The target is a DUF2007 domain-containing protein from Gammaproteobacteria.

Target sequence: MQPVYEAGDILEAHIVKGFLEQWGIEVHISGYYLQGGIGELPVSGLVRLWVADEAVARARQALAAYHDT

Starting antibody Fv, with heavy (HC) and light (LC) chains each numbered sequentially: VH: QVQLVQSGGEVKKPGASVKVSCKASGYNFARRYLSWVRQAPGQGLEWMGWILALRDKINYEQKFQGRVTMTTDTSTGTAYMELRSLTSDDTAVYYCARLLNLLLTSPSDFFMSVWGQGTTVTVSS VL: DIQLTQSPDSLAVSLGERATINCKSSQSLYDSLYKDNNLAWYQQKPGQPPKLLIYWALYRKSGVPDRFSGSGSGTDFTLTISSLQAEDVAVYYCQQGLTDVLTFGGGTKVDIK

Computed backbone of the complex, before any changes:
């Protein structure tokens, strides 16, 4: 799993996750997941989108194109 | 849509300072690195530094260290570059450019995807 | 700092012919984590700001014509214009984005022969 994007908040993270999933890329959101051990929701600026190692190249190209539009 | 609109051209005397503004719109200003690049007449592109407002991160090219100050006003989405102790060698077009950065915590993929229109600064006696 | 050397400094090519521009880096631009090369190509026409053409050495930005292609890996990179058009007369720059100190190549001026 590698980080490919950092979202400014959880709403943006889910929008971008949805975009990547439309291209067949499975996405994991870490800020929610990694900070769950202390019991609270992720803080702003710590929300990362992770993909499997084999999906990294495709995800980065999709994200670059997403920000072109 | 993403836009960078720069302040107008300026004529300065040697020893003066210049402060160029870059108004950003169409994206989250604080979460994108913004770079300053200059180009002397008939010359190539010269990187001056970058700034990330969200984390108060700045990196100046060594040549400009001590003469340049880059700041931001996140409430207006405006970046500023001030160059002090001007000489005729500082005559150039000054550009701001937004970097393509997918990560905030690691500087990577520093490509200049959107450019301002440029600001001509002329330094003459 | 990573130095980029472009060649040639200038190039004259007949309309419809192939133009080839080289960029050599003083150190590898390959990122083994992301399996890409941190190199970009820009086009600058007179009186205009530079325009991003190619990122990660290989990928055309949206709206860039198919005649533009990037290739290479490691330290040696090439921008190819497969069939030069009149509107392609410009100066072309490579730029590395691997480190937090960004550097440009010296530029290659492309003209019609």
């Amino acid at each position: 799993m590698q980080p490919v994007y950092e979202a400014g908040d959880i709403l943006e993270a889910h929008i971008v996750k949805g975009f990547l999933e439309q291209w067949g890329i499975e996405v994991h959101i870490s800020g929610y997941y990694l900070q769950g051990g202390i019991g609270e929701l992720p803080v702003s600026g710590l929300v990362r989108l992770w993909v499997a190692d084999e999906a990294v190249a495709r995800a980065r190209q999709a994200l670059a194109a997403y920000h072109d539009t | 849509q993403v836009q960078l609109v720069q302040s107008g051209g300026e004529v300065k005397k040697p020893g003066a300072s210049v402060k160029v503004s870059c108004k950003a719109s169409g994206y989250n200003f604080a979460r994108r690195y913004l770079s300053w690049v200059r180009q002397a007449p008939g010359q190539g592109l010269e990187w001056m530094g970058w700034i990330l407002a969200l984390r108060d991160k700045i990196n100046y090219e060594q040549k400009f260290q001590g003469r340049v100050t880059m700041t931001t006003d996140t409430s207006t989405g405006t970046a500023y570059m001030e160059l002090r102790s001007l000489t005729s060698d500082d005559t150039a077009v000054y550009y701001c450019a937004r970097l393509l950065n997918l990560l905030l915590t690691s500087p990577s993929d520093f490509f200049m995807s959107v450019w301002g229109q440029g600001t001509t600064v002329t330094v003459s006696s | 700092d990573i130095q980029l050397t472009q060649s040639p400094d200038s190039l004259a090519v007949s309309l419809g012919e192939r133009a080839t521009i080289n960029c050599k880096s003083s150190q590898s631009l390959y990122d083994s984590l992301y399996k890409d090369n941190n190199l970009a190509w820009y086009q600058q026409k007179p009186g205009q700001p530079p325009k991003l053409l190619i990122y990660w050495a290989l990928y055309r930005k949206s709206g860039v014509p198919d005649r533009f292609s990037g290739s290479g890996s490691g330290t040696d990179f090439t921008l190819t214009i497969s069939s030069l058009q009149a509107e392609d007369v410009a100066v072309y720059y490579c730029q590395q984005g691997l480190t937090d100190v960004l550097t440009f190549g010296g530029g290659t001026k492309v003209d019609i022969k």

All structures and outcomes here are computational predictions, not measurements.

## Trial 1

HC R98->E (CDR-H3) with LC Y59->G (CDR-L2) is predicted to be neutral, so the starting design remains the running best. HC position 98 only grazes target H67 with either charge. Glycine gives up the tyrosine's hydrogen bond and packing with target Q61, which suggests those contacts are dispensable.

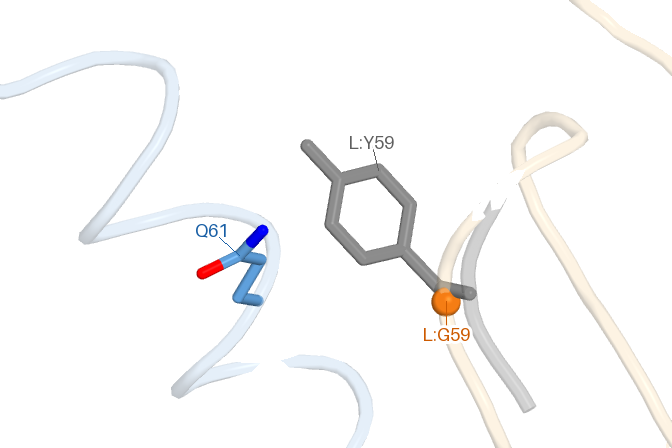
LC Y59->G beside target Q61, with the old side chain gray, the new orange and target residues blue. In every panel, a dashed line is a polar contact in that particular model; the discussion ignores those that don't recur across predictions.

## Trial 2

LC L33->D and LC D36->E, both in CDR-L1, are predicted to destabilize the complex severely. In the running best, LC L33 brushes target Q2 and LC D36 forms a salt bridge with target R60. The variant has no reliable pose, so the added charge and the longer acid both remain suspects.

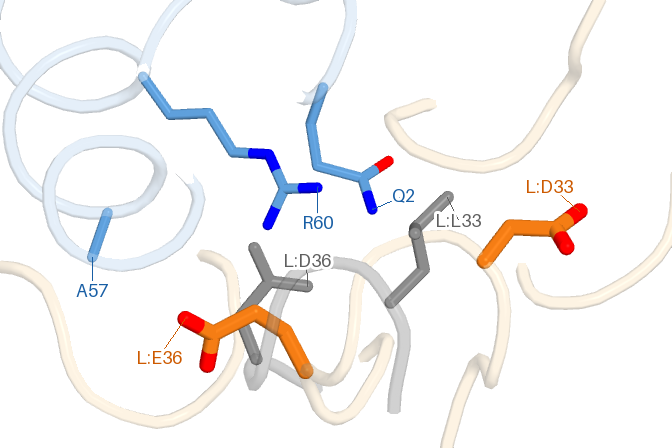
LC L33->D and LC D36->E near target Q2, A57 and R60.

## Trial 3

HC R55->L (CDR-H2) with LC Y59->L comes out ahead in the prediction and becomes the running best. HC L55 packs against target V43, a plausible hydrophobic match, where arginine has no steady partner. LC L59 still rests on target Q61, without the hydrogen bond. Elsewhere, hydrogen bonds appear from HC T105 to target Y32 and from LC Y55 to target D68. Either edit could be responsible.

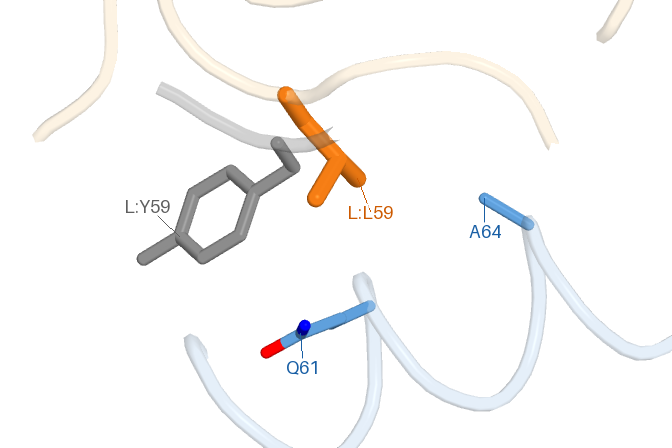
LC Y59->L near target Q61 and A64.

## Trial 4

With HC D109->T (CDR-H3) and LC S62->E (CDR-L2), the modelled interaction gets much weaker. Threonine reduces a salt bridge with target R60 to a hydrogen bond. LC E62 hardly reaches target D68, losing serine's packing and backbone hydrogen bond. Lost charge pairing and repulsion between acids may both contribute.

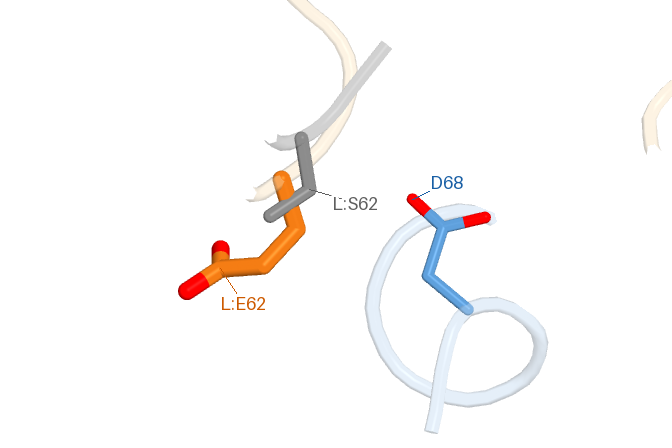
LC S62->E beside target D68.

## Trial 5

HC L104->R (CDR-H3), LC Y34->F (CDR-L1) and LC S62->G are predicted to diminish binding sharply. Beforehand, HC L104 and LC S62 make backbone hydrogen bonds to target E6 and D68, respectively. LC Y34 lies against target V56 and R60 and hydrogen-bonds to the target P3 backbone. Phenylalanine lacks tyrosine's hydroxyl, but without a trustworthy pose the cause stays open.

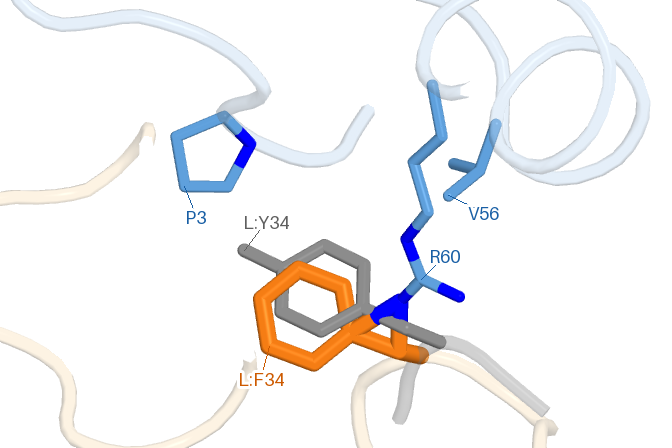
LC Y34->F among target P3, V56 and R60.

## Trial 6

HC R32->Q (CDR-H1), with HC L102->K and HC L104->H in CDR-H3, is predicted to be strongly deleterious. In the running best, HC R32 hydrogen-bonds to target Y5 and H67. HC L102 nestles among target Y5, R60 and L63 and pairs backbones with target E6. Lysine probably suits that partly hydrophobic, partly positive site poorly, though the variant cannot be placed confidently.

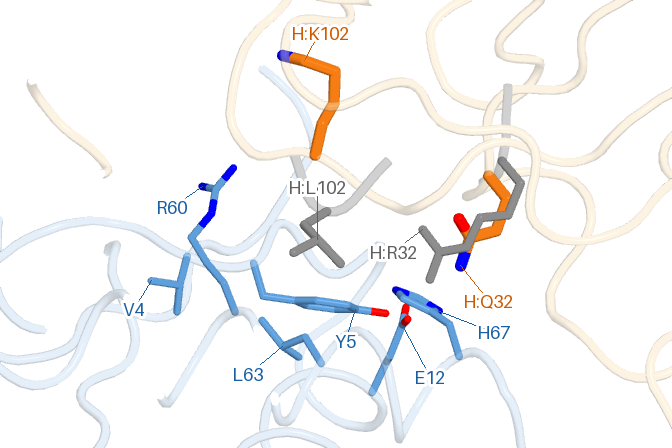
HC L102->K and HC R32->Q near target Y5, R60, L63 and H67.

## Trial 7

HC L103->H (CDR-H3) with LC Y34->H comes out far behind in the prediction. The leucine covers Y5 and E6 on a target strand, while the tyrosine spans target P3, V56 and R60. Polar histidines may pack less well there, but no dependable pose shows it.

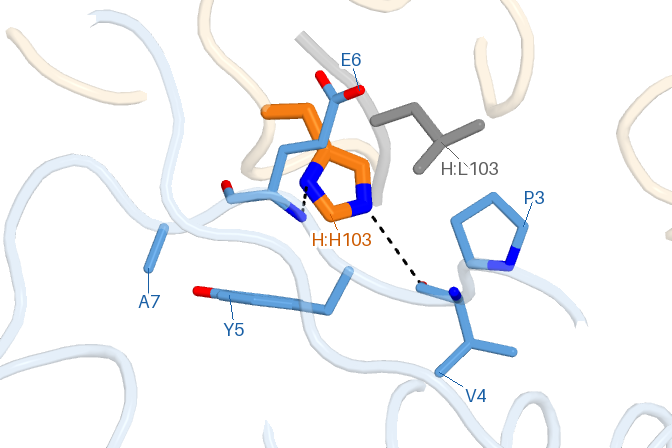
HC L103->H along target P3 through A7.

## Trial 8

HC R31->S (CDR-H1), HC S113->T (CDR-H3) and LC K61->R (CDR-L2) are predicted to stabilize the complex, and all carry forward. Serine gives up salt bridges to target D9 and E12, and HC position 113 still has no steady contact. LC R61 preserves lysine's packing and salt bridge with target D68. HC R32 trades its hydrogen bond to target H67 for one to the target E6 backbone. These contacts do not readily explain the gain.

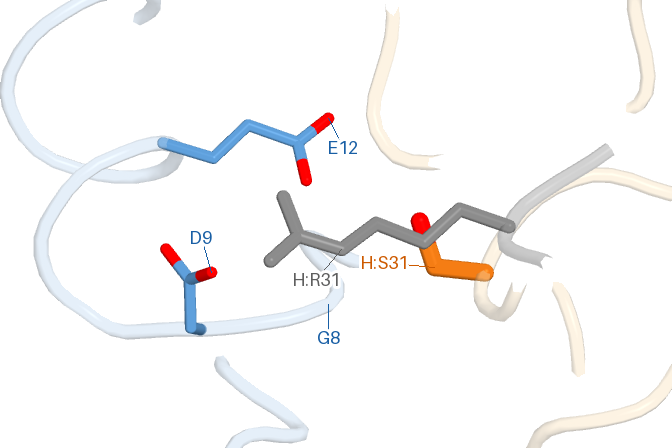
HC R31->S near target G8, D9 and E12.

## Trial 9

HC R32->I, HC L102->G and HC L103->I are predicted to destabilize the complex greatly. Isoleucine cannot supply arginine's side-chain hydrogen bonds, and glycine removes the bulk resting against target Y5, R60 and L63. At HC position 103, branching nearer the backbone may alter packing along target P3 through E6. The pose is uncertain, so these explanations are inferences.

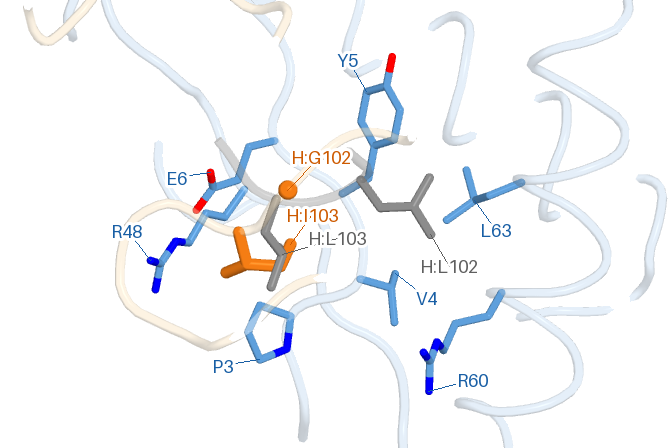
HC L103->I and HC L102->G near target P3 through E6, R60 and L63.

## Trial 10

After LC Y34->M, LC Y55->D (framework) and LC L59->Y, the modelled interaction gets weaker. Methionine holds target R60 but loses target P3 and V56. LC D55 loses the packing against target A64 and the hydrogen bond to target D68, which may repel it. LC Y59 makes no steady contact. Target R60 also parts from HC L102, HC D109 and LC W56, suggesting a wider disturbance.

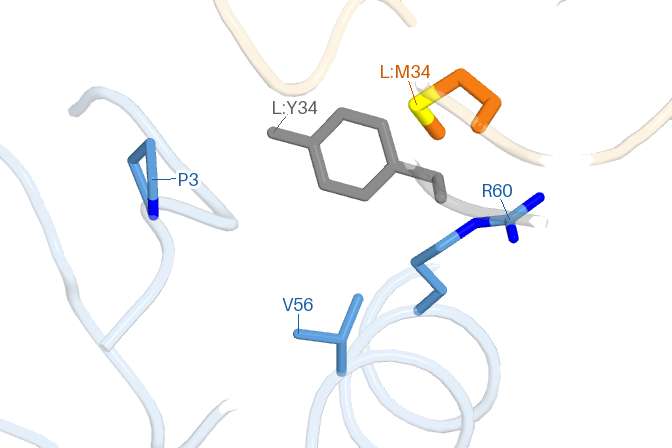
LC Y34->M among target P3, V56 and R60.

## Trial 11

HC L104->Y, LC D36->Y and LC W56->Q (CDR-L2) are predicted to be highly deleterious. HC Y104 adds packing and a hydrogen bond at target A7. However, LC Y36 replaces the salt bridge to target R60 with packing alone, and glutamine largely loses tryptophan's contact with target R60 and A64. Losses along the target helix appear to outweigh the additions.

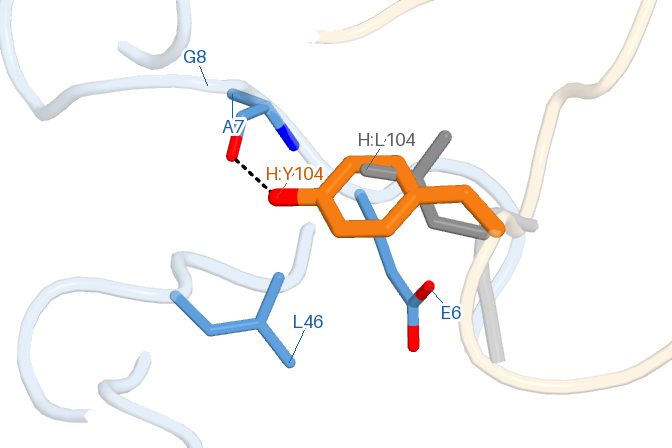
HC L104->Y near target E6, A7, G8 and L46.

## Trial 12

HC R32->K, HC L103->F and LC L58->S (CDR-L2) are predicted to boost binding, giving a new running best. Lysine keeps the hydrogen bond to target Y5 and reaches target H67 in place of E6. Phenylalanine lies along target P3, V4 and E6, releasing target Y5. LC position 58 has no steady contact either way, while LC L33 and LC Y34 newly pack against target Q2. A better fit along the strand is plausible, but no edit is isolated.

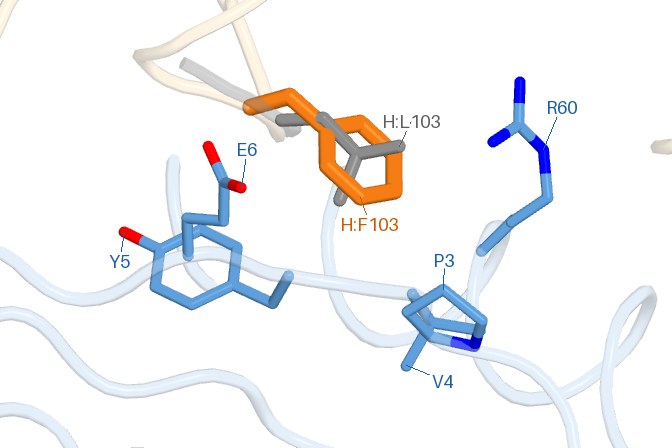
HC L103->F near target P3 through E6 and R60.

## Trial 13

HC L104->H with HC D109->E comes out behind in the prediction. Histidine retains the backbone hydrogen bond to target E6 but exchanges target L46 for A7. Glutamate keeps the salt bridge to target R60. The cost may lie in the lost hydrophobic contact, or in LC L33 letting go of target Q2.

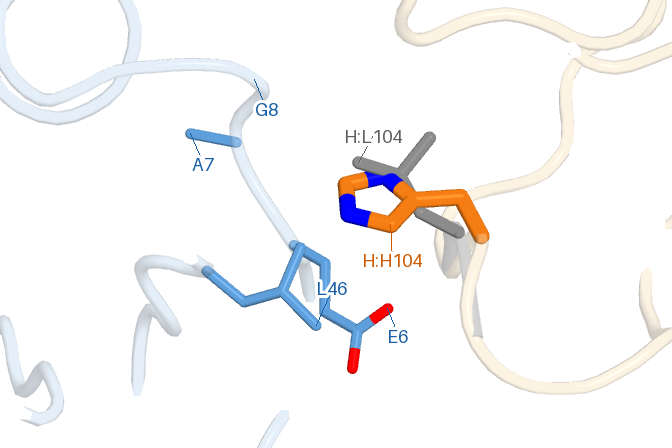
HC L104->H near target E6, A7, G8 and L46.

## Trial 14

LC L33->Y and LC W56->G are predicted to diminish binding drastically, and no credible pose emerges. Glycine removes the broad ring covering target R60 and A64. Tyrosine might also crowd target Q2, where leucine packs and makes a backbone hydrogen bond.

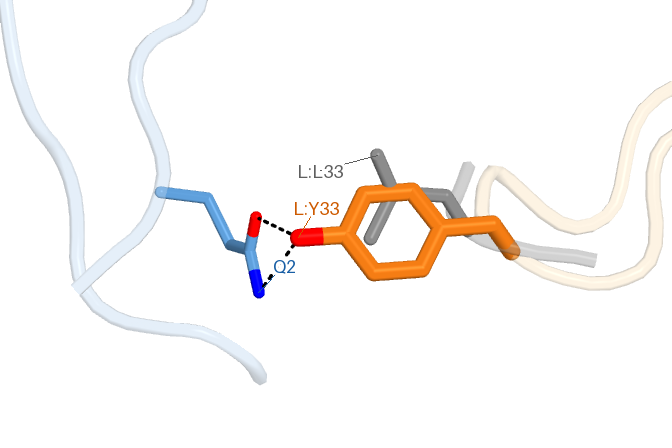
LC L33->Y beside target Q2.

## Trial 15

HC S31->G, LC L59->W and LC R61->M are predicted to be deleterious. Glycine loses only a glancing contact with target E12, and tryptophan packs against target Q61 as leucine does. Methionine still touches target D68 but cannot form the salt bridge. That loss may explain the result, along with the vanished LC contacts at target Q2.

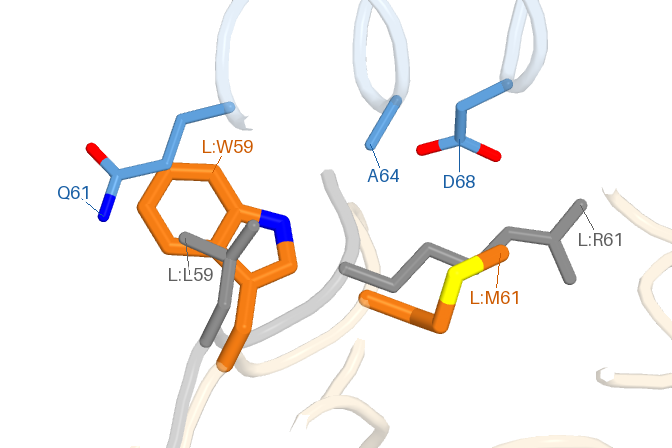
LC L59->W and LC R61->M near target Q61, A64 and D68.

## Trial 16

With HC F103->N and LC D36->Q, the modelled interaction gets weaker. Asparagine merely skims target E6, abandoning target P3 and V4. Glutamine offers target R60 a hydrogen bond instead of a salt bridge, and LC packing at target Q2 disappears. Reduced nonpolar surface and lost charge are both plausible causes.

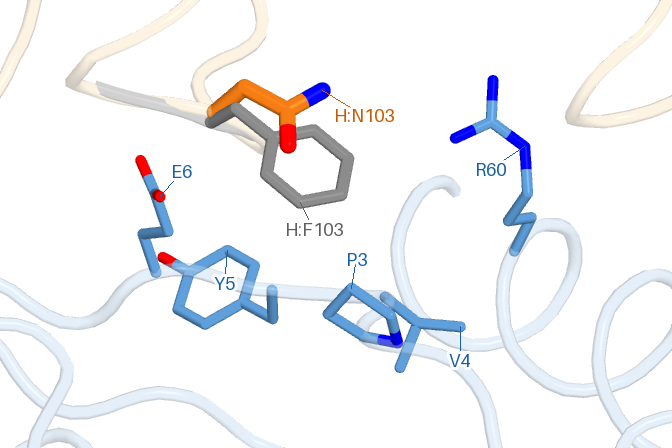
HC F103->N near target P3 through E6 and R60.

## Resulting design

The overall best comes from trial 12 and is far ahead of the start in the prediction. It carries HC R31->S, R32->K, R55->L, L103->F and S113->T, plus LC L58->S, Y59->L and K61->R.

Sequence: VH: QVQLVQSGGEVKKPGASVKVSCKASGYNFASKYLSWVRQAPGQGLEWMGWILALLDKINYEQKFQGRVTMTTDTSTGTAYMELRSLTSDDTAVYYCARLLNLFLTSPSDFFMTVWGQGTTVTVSS VL: DIQLTQSPDSLAVSLGERATINCKSSQSLYDSLYKDNNLAWYQQKPGQPPKLLIYWASLRRSGVPDRFSGSGSGTDFTLTISSLQAEDVAVYYCQQGLTDVLTFGGGTKVDIK

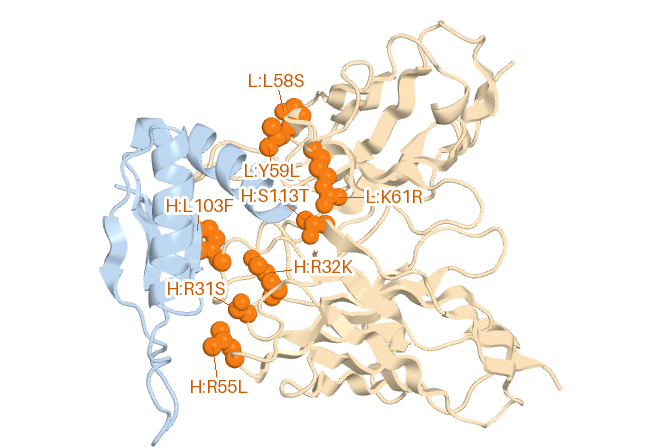
The whole final complex, with the target pale blue, the binder pale orange and side chains that differ from the start as orange spheres.

## What the predictions favor

Because edits come in groups, each position's preference is an inference. Along the target strand from Q2 to E6, the predictions favor hydrophobic side chains: HC L102, leucine or phenylalanine at HC 103, HC L104 and LC L33. Backbone hydrogen bonds tie CDR-H3 to target E6, and lysine or arginine at HC 32 reaches target Y5.

On the target helix, they favor charge pairing, with HC D109 and LC D36 facing target R60 and a basic residue at LC 61 facing target D68. Aromatic LC Y34, Y55 and W56 cover target V56, R60 and A64, with the tyrosines adding hydrogen bonds.

HC 31, HC 98 and LC 59 appear more tolerant. The changes to avoid, by these predictions, are neutralizing the partners of target R60 or D68, putting polar residues or glycine into HC 102 to 104, and replacing the aromatics at LC 34, 55 and 56.